# Nanobody edits against CueR

Target, the HTH-type transcriptional regulator CueR from Enterobacteriaceae: MNISDVAKITGLTSKAIRFYEEKGLVTPPMRSENGYRTYTQQHLNELTLLRQARQVGFNLEESGETGESV

Starting nanobody, numbered sequentially along the chain: QVQLQESGGGLVQAGGSLRLSCKASGIISSIFYMTWYRQAPGKERELVALIFSNGITGTVDSVKGRFTISRDNVQNTVYLEMNNLKPEDTAVYYCNAWDSRLNENYWGQGTQVTVSS

Modelled complex:
């Protein structure tokens, strides 16, 4: 599965998915020979949780820097 | 496999406080995140709070500023500190752990929280 497929399935934007990877909130995906992210069912489970959290206005606690929501 | 045991539920008056505990035992070395869910009668189970293996935590808007999730890595226990409780917080609270190595979710049996007006 590529990032576009995962975005469609989870209801997250590709930007949000990359942001969560950068923050360490999802397992880093493997890269294909062409450098594209390859996602598994494990990634879908992680991202689905984050999508559910975003829908209800989930907020991360990062030492007083609360300007970004997940 | 992982076993989860919730405790700390009960009956409390509105404005009161409770602390829920979720003790994890078994093979817990690859637990990626732990979460609290709740389910009120006739409603779907909903996310309340989560804590990642890297220590980042989060809560949903409806409990922000009232609920805090934390973890004791020595005791392998996750806590949900609930303050300023409201009747709409009444639910069965479930602990969940996800094991990234085994790709398995584990659930506790749930603990009842009842908030009277």
């Amino acid at each position: 599965m590529n990032i576009s497929d995962v975005a469609k399935i989870t209801g997250l934007t590709s930007k949000a998915i990359r942001f969560y990877e950068e923050k360490g909130l999802v397992t880093p995906p493997m890269r294909s020979e062409n450098g594209y992210r390859t996602y598994t069912q494990q990634h879908l489970n992680e991202l689905t949780l984050l999508r559910q959290a975003r829908q209800v206005g989930f907020n991360l606690e990062e030492s007083g820097e609360t300007g970004e929501s997940v | 496999q992982v076993q989860l045991q919730e405790s700390g539920g009960g009956l409390v008056q509105a404005g009161g406080s409770l602390r829920l505990s979720c003790k994890a035992s078994g093979i817990i070395s690859s637990i990626f995140y732990m979460t609290w869910y709740r389910q009120a009668p006739g409603k779907e189970r909903e996310l309340v709070a989560l804590i990642f293996s890297n220590g980042i935590t989060g809560t949903v808007d409806s409990v922000k500023g009232r609920f805090t999730i934390s973890r004791d890595n020595v005791q392998n226990t996750v806590y949900l500190e609930m303050n300023n409780l409201k009747p709409e917080d009444t639910a069965v609270y479930y602990c969940n752990a996800w094991d990234s190595r085994l790709n398995e979710n584990y659930w506790g049996q749930g603990t009842q929280v009842t908030v009277s007006s």

All structures and binding effects described here were predicted by computation, not measured.

## Trial 1: L50S and G58T

In the binder's CDR2, L50 rested against target F58, while G58 grazed target F58, N59 and L60. With L50S and G58T in place, the binder was predicted to underperform the starting design, which remained the incumbent. No reliable pose emerged. Serine may have removed a hydrophobic contact, or threonine may have crowded a spot suited to glycine, but the edits were not tested apart.

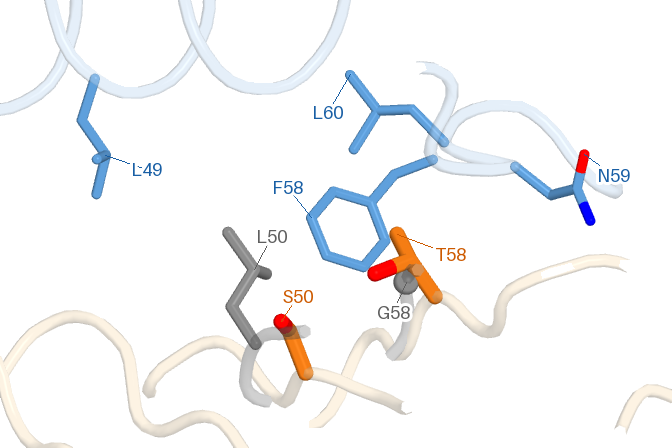
L50S and G58T near target L49, F58, N59 and L60, with old side chains gray, new ones orange and target residues blue. In every panel, a dashed line is a polar contact in that particular model; the description keeps to bonds found in a majority of the models.

## Trial 2: N54D

N54, in CDR2, hydrogen-bonded to the backbone of target G24. Benchmarked against the incumbent, the N54D variant ranked lower for predicted binding and was dropped. It could not be placed on the target with confidence. Asparagine's side chain can donate a hydrogen bond to a backbone carbonyl and aspartate's cannot, which may explain the loss.

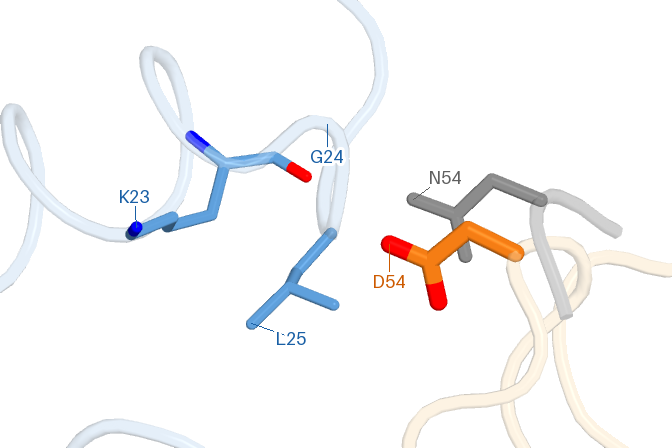
N54D beside target K23, G24 and L25.

## Trial 3: N103D

The CDR3 residue N103 only brushed target Q42 and N45. Were N103D adopted, the target was expected to be held about equally tightly, so the incumbent stayed. D103 settled against target N45 and binder S100 gained a hydrogen bond to target Q42, while framework V60 lost contact with target V56. These small changes may have offset one another.

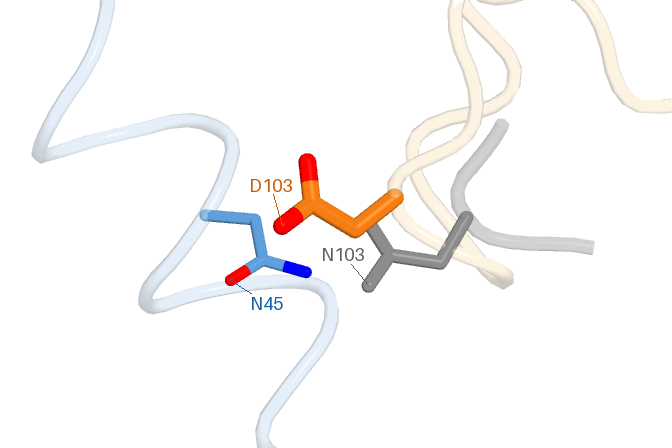
N103D beside target N45, with the old binder laid onto the new pose.

## Trial 4: I56M

I56, in CDR2, lay against target L25 and L60. Of the incumbent and the I56M variant, neither was predicted to be the better binder, and isoleucine was retained. Methionine kept both contacts and also reached target K23. Its extra reach may have been balanced by the cost of ordering a more flexible side chain.

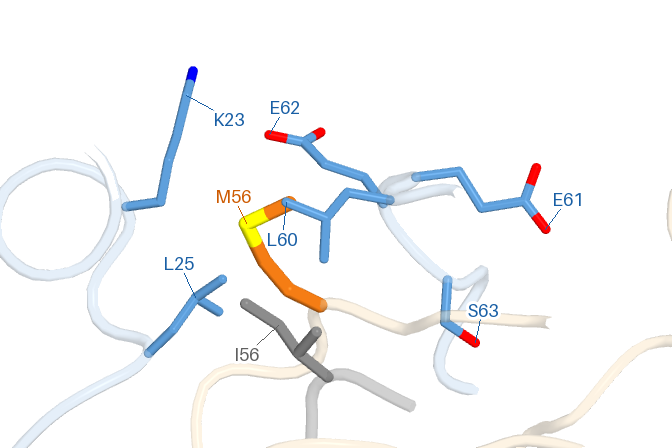
I56M among target K23, L25 and L60 through S63.

## Trial 5: T57N

The backbone of CDR2 residue T57 hydrogen-bonded to that of target E61. Put simply, T57N was predicted to leave the binder sticking much as before, and it was not kept. N57 lost the bond and only skimmed target F58 and S63. The contacts did not explain why this cost so little.

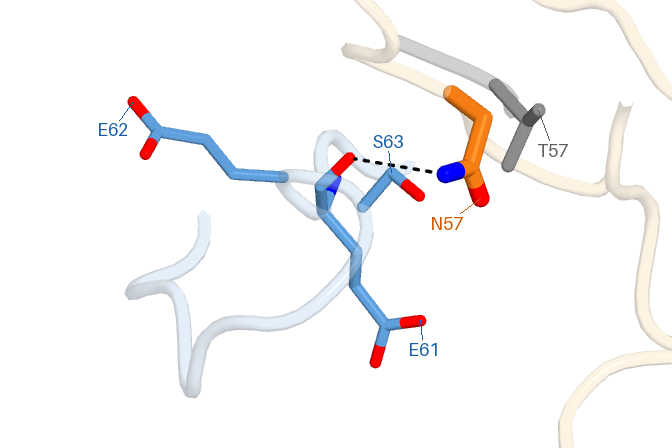
T57N near target E61, E62 and S63.

## Trial 6: S100P

S100, in CDR3, made only glancing contact with target Q42. With S100P in place, the binder was predicted to outperform the incumbent, and replaced it.

Proline pressed against target Q42 and E46, and its backbone hydrogen-bonded to target N45. Binder T59 added a hydrogen bond to target N59, although binder F32 lost target L25 and V26, and binder V60 lost target V56. The proline ring probably supplied packing surface while holding CDR3 in a shape suited to this target helix.

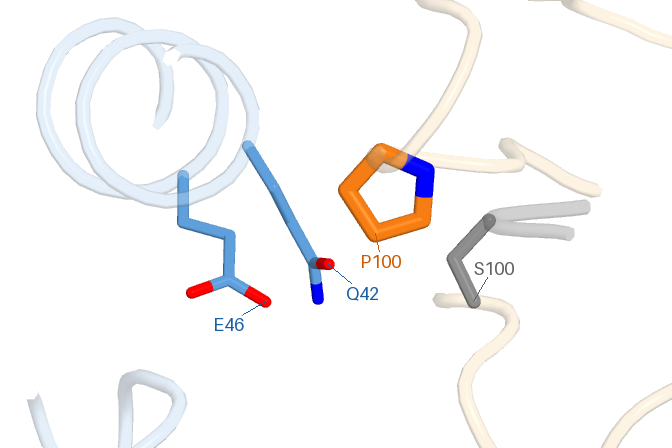
S100P beside target Q42 and E46, with the old binder laid onto the new pose.

## Trial 7: I31L and T57N

I31, in CDR1, grazed target T27 and Q42, while binder T57 hydrogen-bonded to the backbone of target E61. Benchmarked against the incumbent, the variant with I31L and T57N ranked lower for computed binding and was discarded.

L31 brushed only target Q42, and N57 kept just the bond between backbones. Binder N54 lost a hydrogen bond to target K23, and framework K64 left target N59. The lost bonds may have mattered, but blame was uncertain, since T57N had been neutral only on an earlier design.

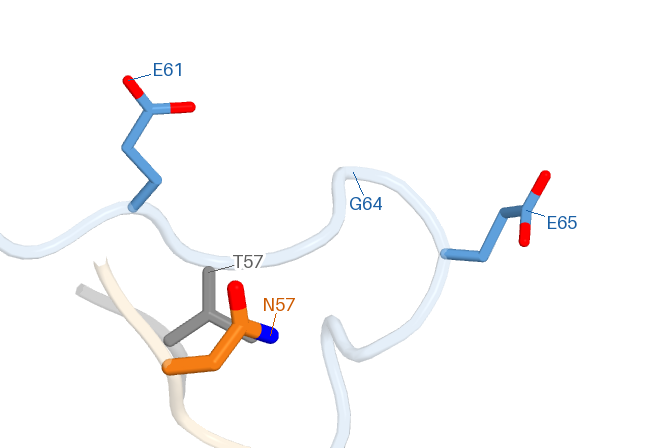
T57N near target E61, G64 and E65.

## Trial 8: T59N

Binder T59, in CDR2, used its backbone to hydrogen-bond with target N59. Were T59N adopted, the predicted hold on the target would be about the same, so threonine stayed. The bond between backbones survived, while the one gained with S100P disappeared. A contact made through the main chain probably depended little on the side chain.

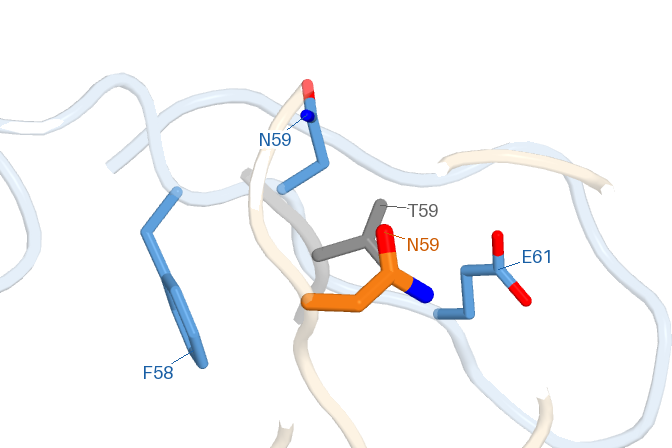
Binder edit T59N beside target F58, N59 and E61.

## Trial 9: P100A

P100, in CDR3, sat against target Q42 and E46 and hydrogen-bonded through its backbone to target N45. Put simply, P100A made the modelled binder stick less tightly, and proline was retained. The variant had no dependable pose. This suggested that the benefit of S100P came from proline's ring and rigidity, beyond the mere removal of serine's hydroxyl.

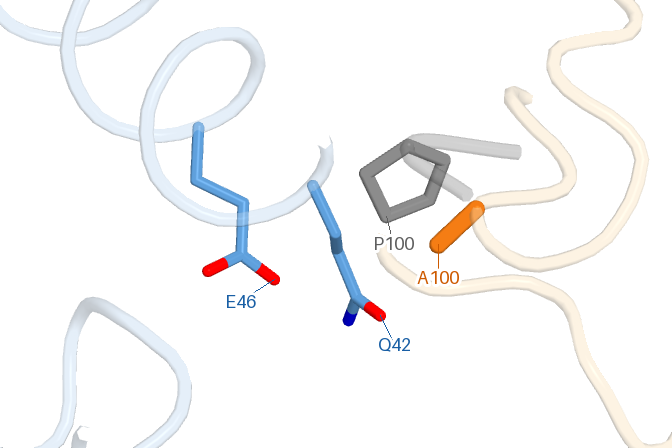
P100A near target Q42 and E46, with the variant laid onto the earlier design's pose.

## Trial 10: F52Y and I56P

In CDR2, F52 contacted target L25 and L50, and I56 contacted target L25, L60 and E62. Between the incumbent and the variant with F52Y and I56P, the prediction favored neither, so the incumbent stood.

The pose shifted, and both new residues kept only target L25. Binder Y33, N54 and T59 lost hydrogen bonds, while binder F32 gained target L25, V26 and E46. The new CDR1 packing may have compensated for the losses.

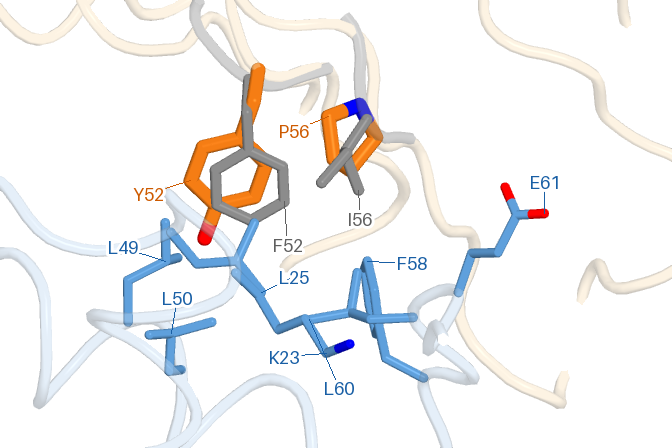
F52Y and I56P among target K23, L25, L50, F58 and L60.

## Trial 11: Y33K and I56Y

Y33, in CDR1, lay against target E46 and L49 and hydrogen-bonded to target E46 and the backbone of target L25. Binder I56 touched target L25, L60 and E62. With Y33K and I56Y in place, the binder was predicted to underperform the incumbent by a wide margin, and both edits were dropped.

No trustworthy pose was found. Lysine probably could not replace tyrosine's ring and hydroxyl, despite the nearby glutamate, though a bulky Y56 may also have contributed.

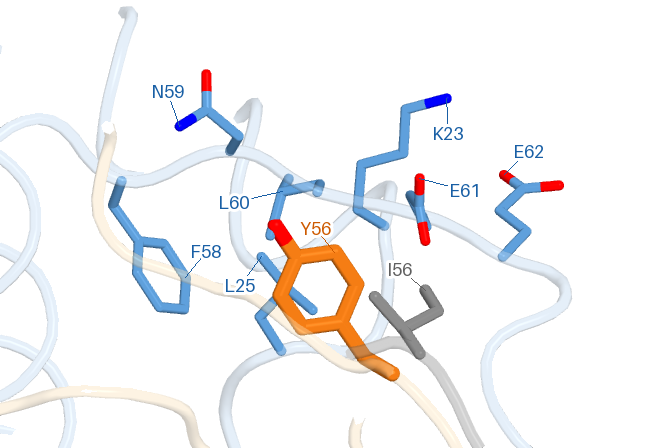
I56Y near target K23, L25, L60 and E62, with the variant laid onto the earlier design's pose.

## Trial 12: Y33R and R101L

Binder Y33 bridged target L25, E46 and L49, and R101 in CDR3 leaned on target Q42. Benchmarked against the incumbent, the variant with Y33R and R101L ranked lower for predicted binding and was set aside.

In a shifted pose, R33 retained only target L49, and L101 made no lasting contact. Binder F32 regained target L25 and V26, but binder F52, T59 and W98 each lost a contact. Again a positive charge seemed a poor substitute for tyrosine, although neither edit at position 33 was tested alone.

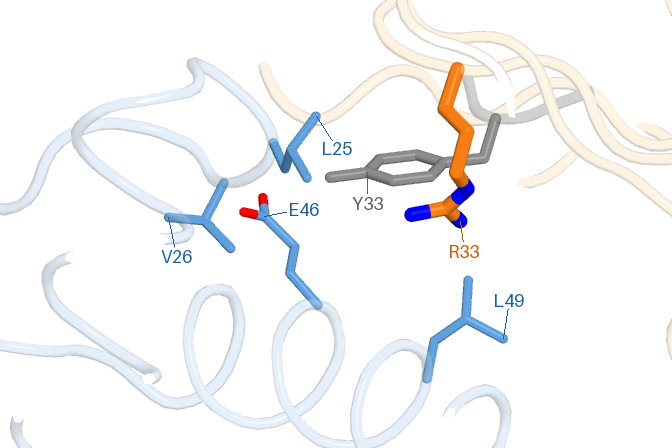
Y33R among target L25, V26, E46 and L49.

## Trial 13: W98Y

W98, in CDR3, lay across target N45, E46 and L49. With W98Y adopted, the target was expected to be held far more tightly, and the variant became the incumbent.

Y98 only grazed target N45 and L49. Binder F52 took over target L60 from binder I56, which gained target K23. The local contacts did not explain so large a gain, though a smaller ring may have let the rest of the interface seat better.

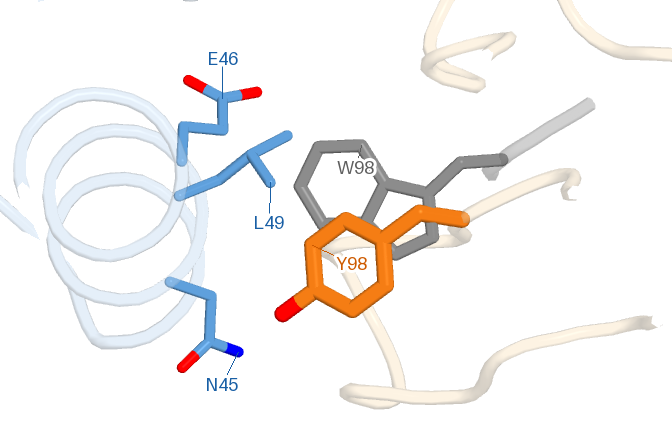
W98Y beside target N45, E46 and L49.

## Trial 14: T57E

T57, in CDR2, was hydrogen-bonded to the backbone of target E61. Of the incumbent and the T57E variant, the better predicted binder was the incumbent, which stayed. E57 kept the bond between backbones but brought its negative charge close to target E61, making repulsion the likely cause. Elsewhere, binder Y98 closed in on target L49, and binder I56 lost target E62.

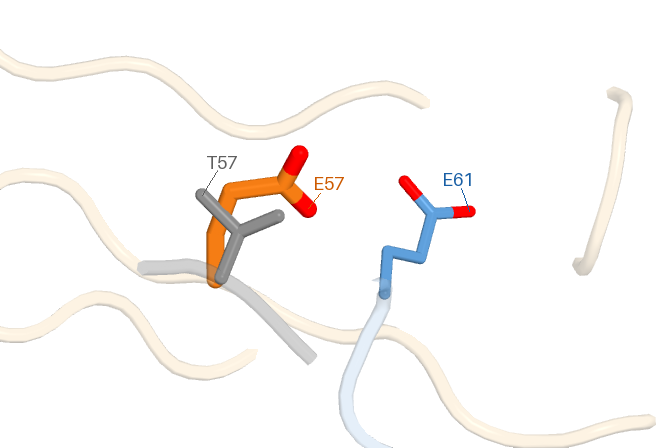
T57E beside target E61.

## Trial 15: P100Y

P100, in CDR3, engaged the target helix at Q42, N45 and E46. Put simply, P100Y was predicted to make the binder stick far less tightly, and it was rejected.

Y100 lay against target T27 instead, with a backbone hydrogen bond to target Q42. Binder F32 gained target L25 through T27, but binder Y33 lost its bond to target L25 and its packing against target E46, and binder F52 lost target L60. Trading proline's constraint for bulk probably disturbed these neighboring contacts.

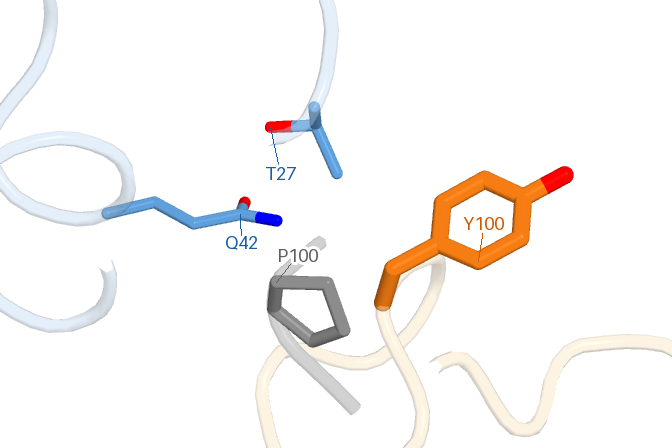
P100Y near target T27 and Q42, with the old binder laid onto the new pose.

## Trial 16: I56L and Y98F

I56, in CDR2, contacted target K23, L25 and E62, while Y98, in CDR3, lightly touched target N45 and L49. With I56L and Y98F in place, the binder was predicted to outperform the incumbent, and both edits were kept.

L56 retained target K23 and L25, and F98 nestled against target N45 and L49. Removing the hydroxyl may have let the ring sit closer to the helix, but neither edit could be credited alone.

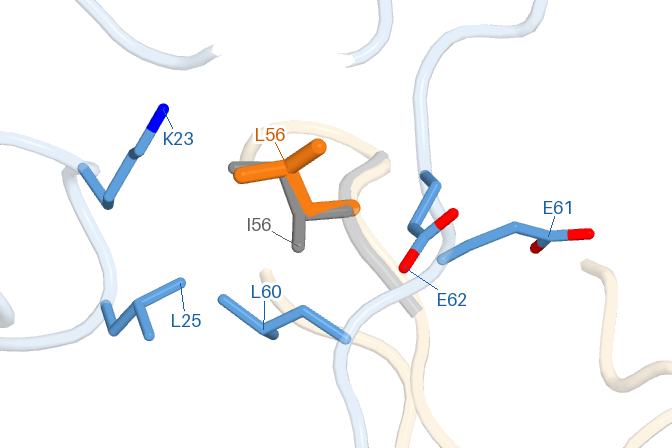
I56L among target K23, L25, L60, E61 and E62.

## The final design and what the target favored

The best design carried I56L, W98F and S100P. It had a confidently modelled interface and was predicted to bind far better than the start.

Final sequence: QVQLQESGGGLVQAGGSLRLSCKASGIISSIFYMTWYRQAPGKERELVALIFSNGLTGTVDSVKGRFTISRDNVQNTVYLEMNNLKPEDTAVYYCNAFDPRLNENYWGQGTQVTVSS

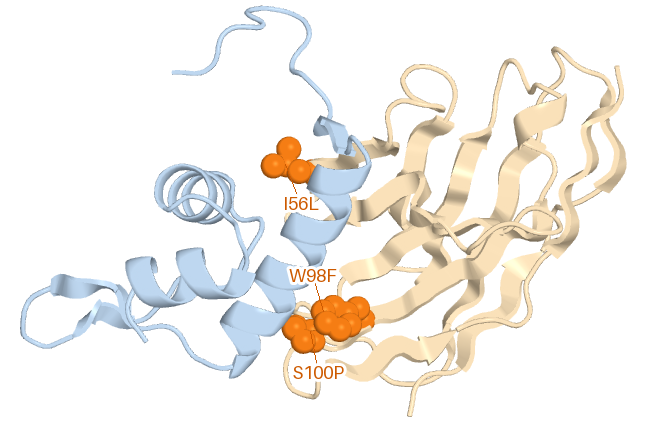
The final complex, with the target pale blue, the binder pale orange and side chains that differ from the start as orange spheres.

The predictions favored hydrophobic cover from binder L47, L50, F52 and L56 over target L25, L50, A53, V56, F58 and L60. Around it, binder Y33 linked the target's L25 loop to its E46 and L49, and binder N54 bonded to the backbone of target K23 and G24. Binder T57, T59 and D61 paired backbone to backbone with target E61, N59 and G57, respectively. In CDR3, the predictions favored proline at 100 and an aromatic ring smaller than tryptophan at 98. Binder positions 56, 59 and 103 tolerated conservative edits.

The predictions disfavored acidic side chains at binder positions 54 and 57, and alanine or tyrosine in place of P100. Less certainly, because the edits came in pairs, they also disfavored a basic residue at binder position 33, and serine at 50 together with threonine at 58.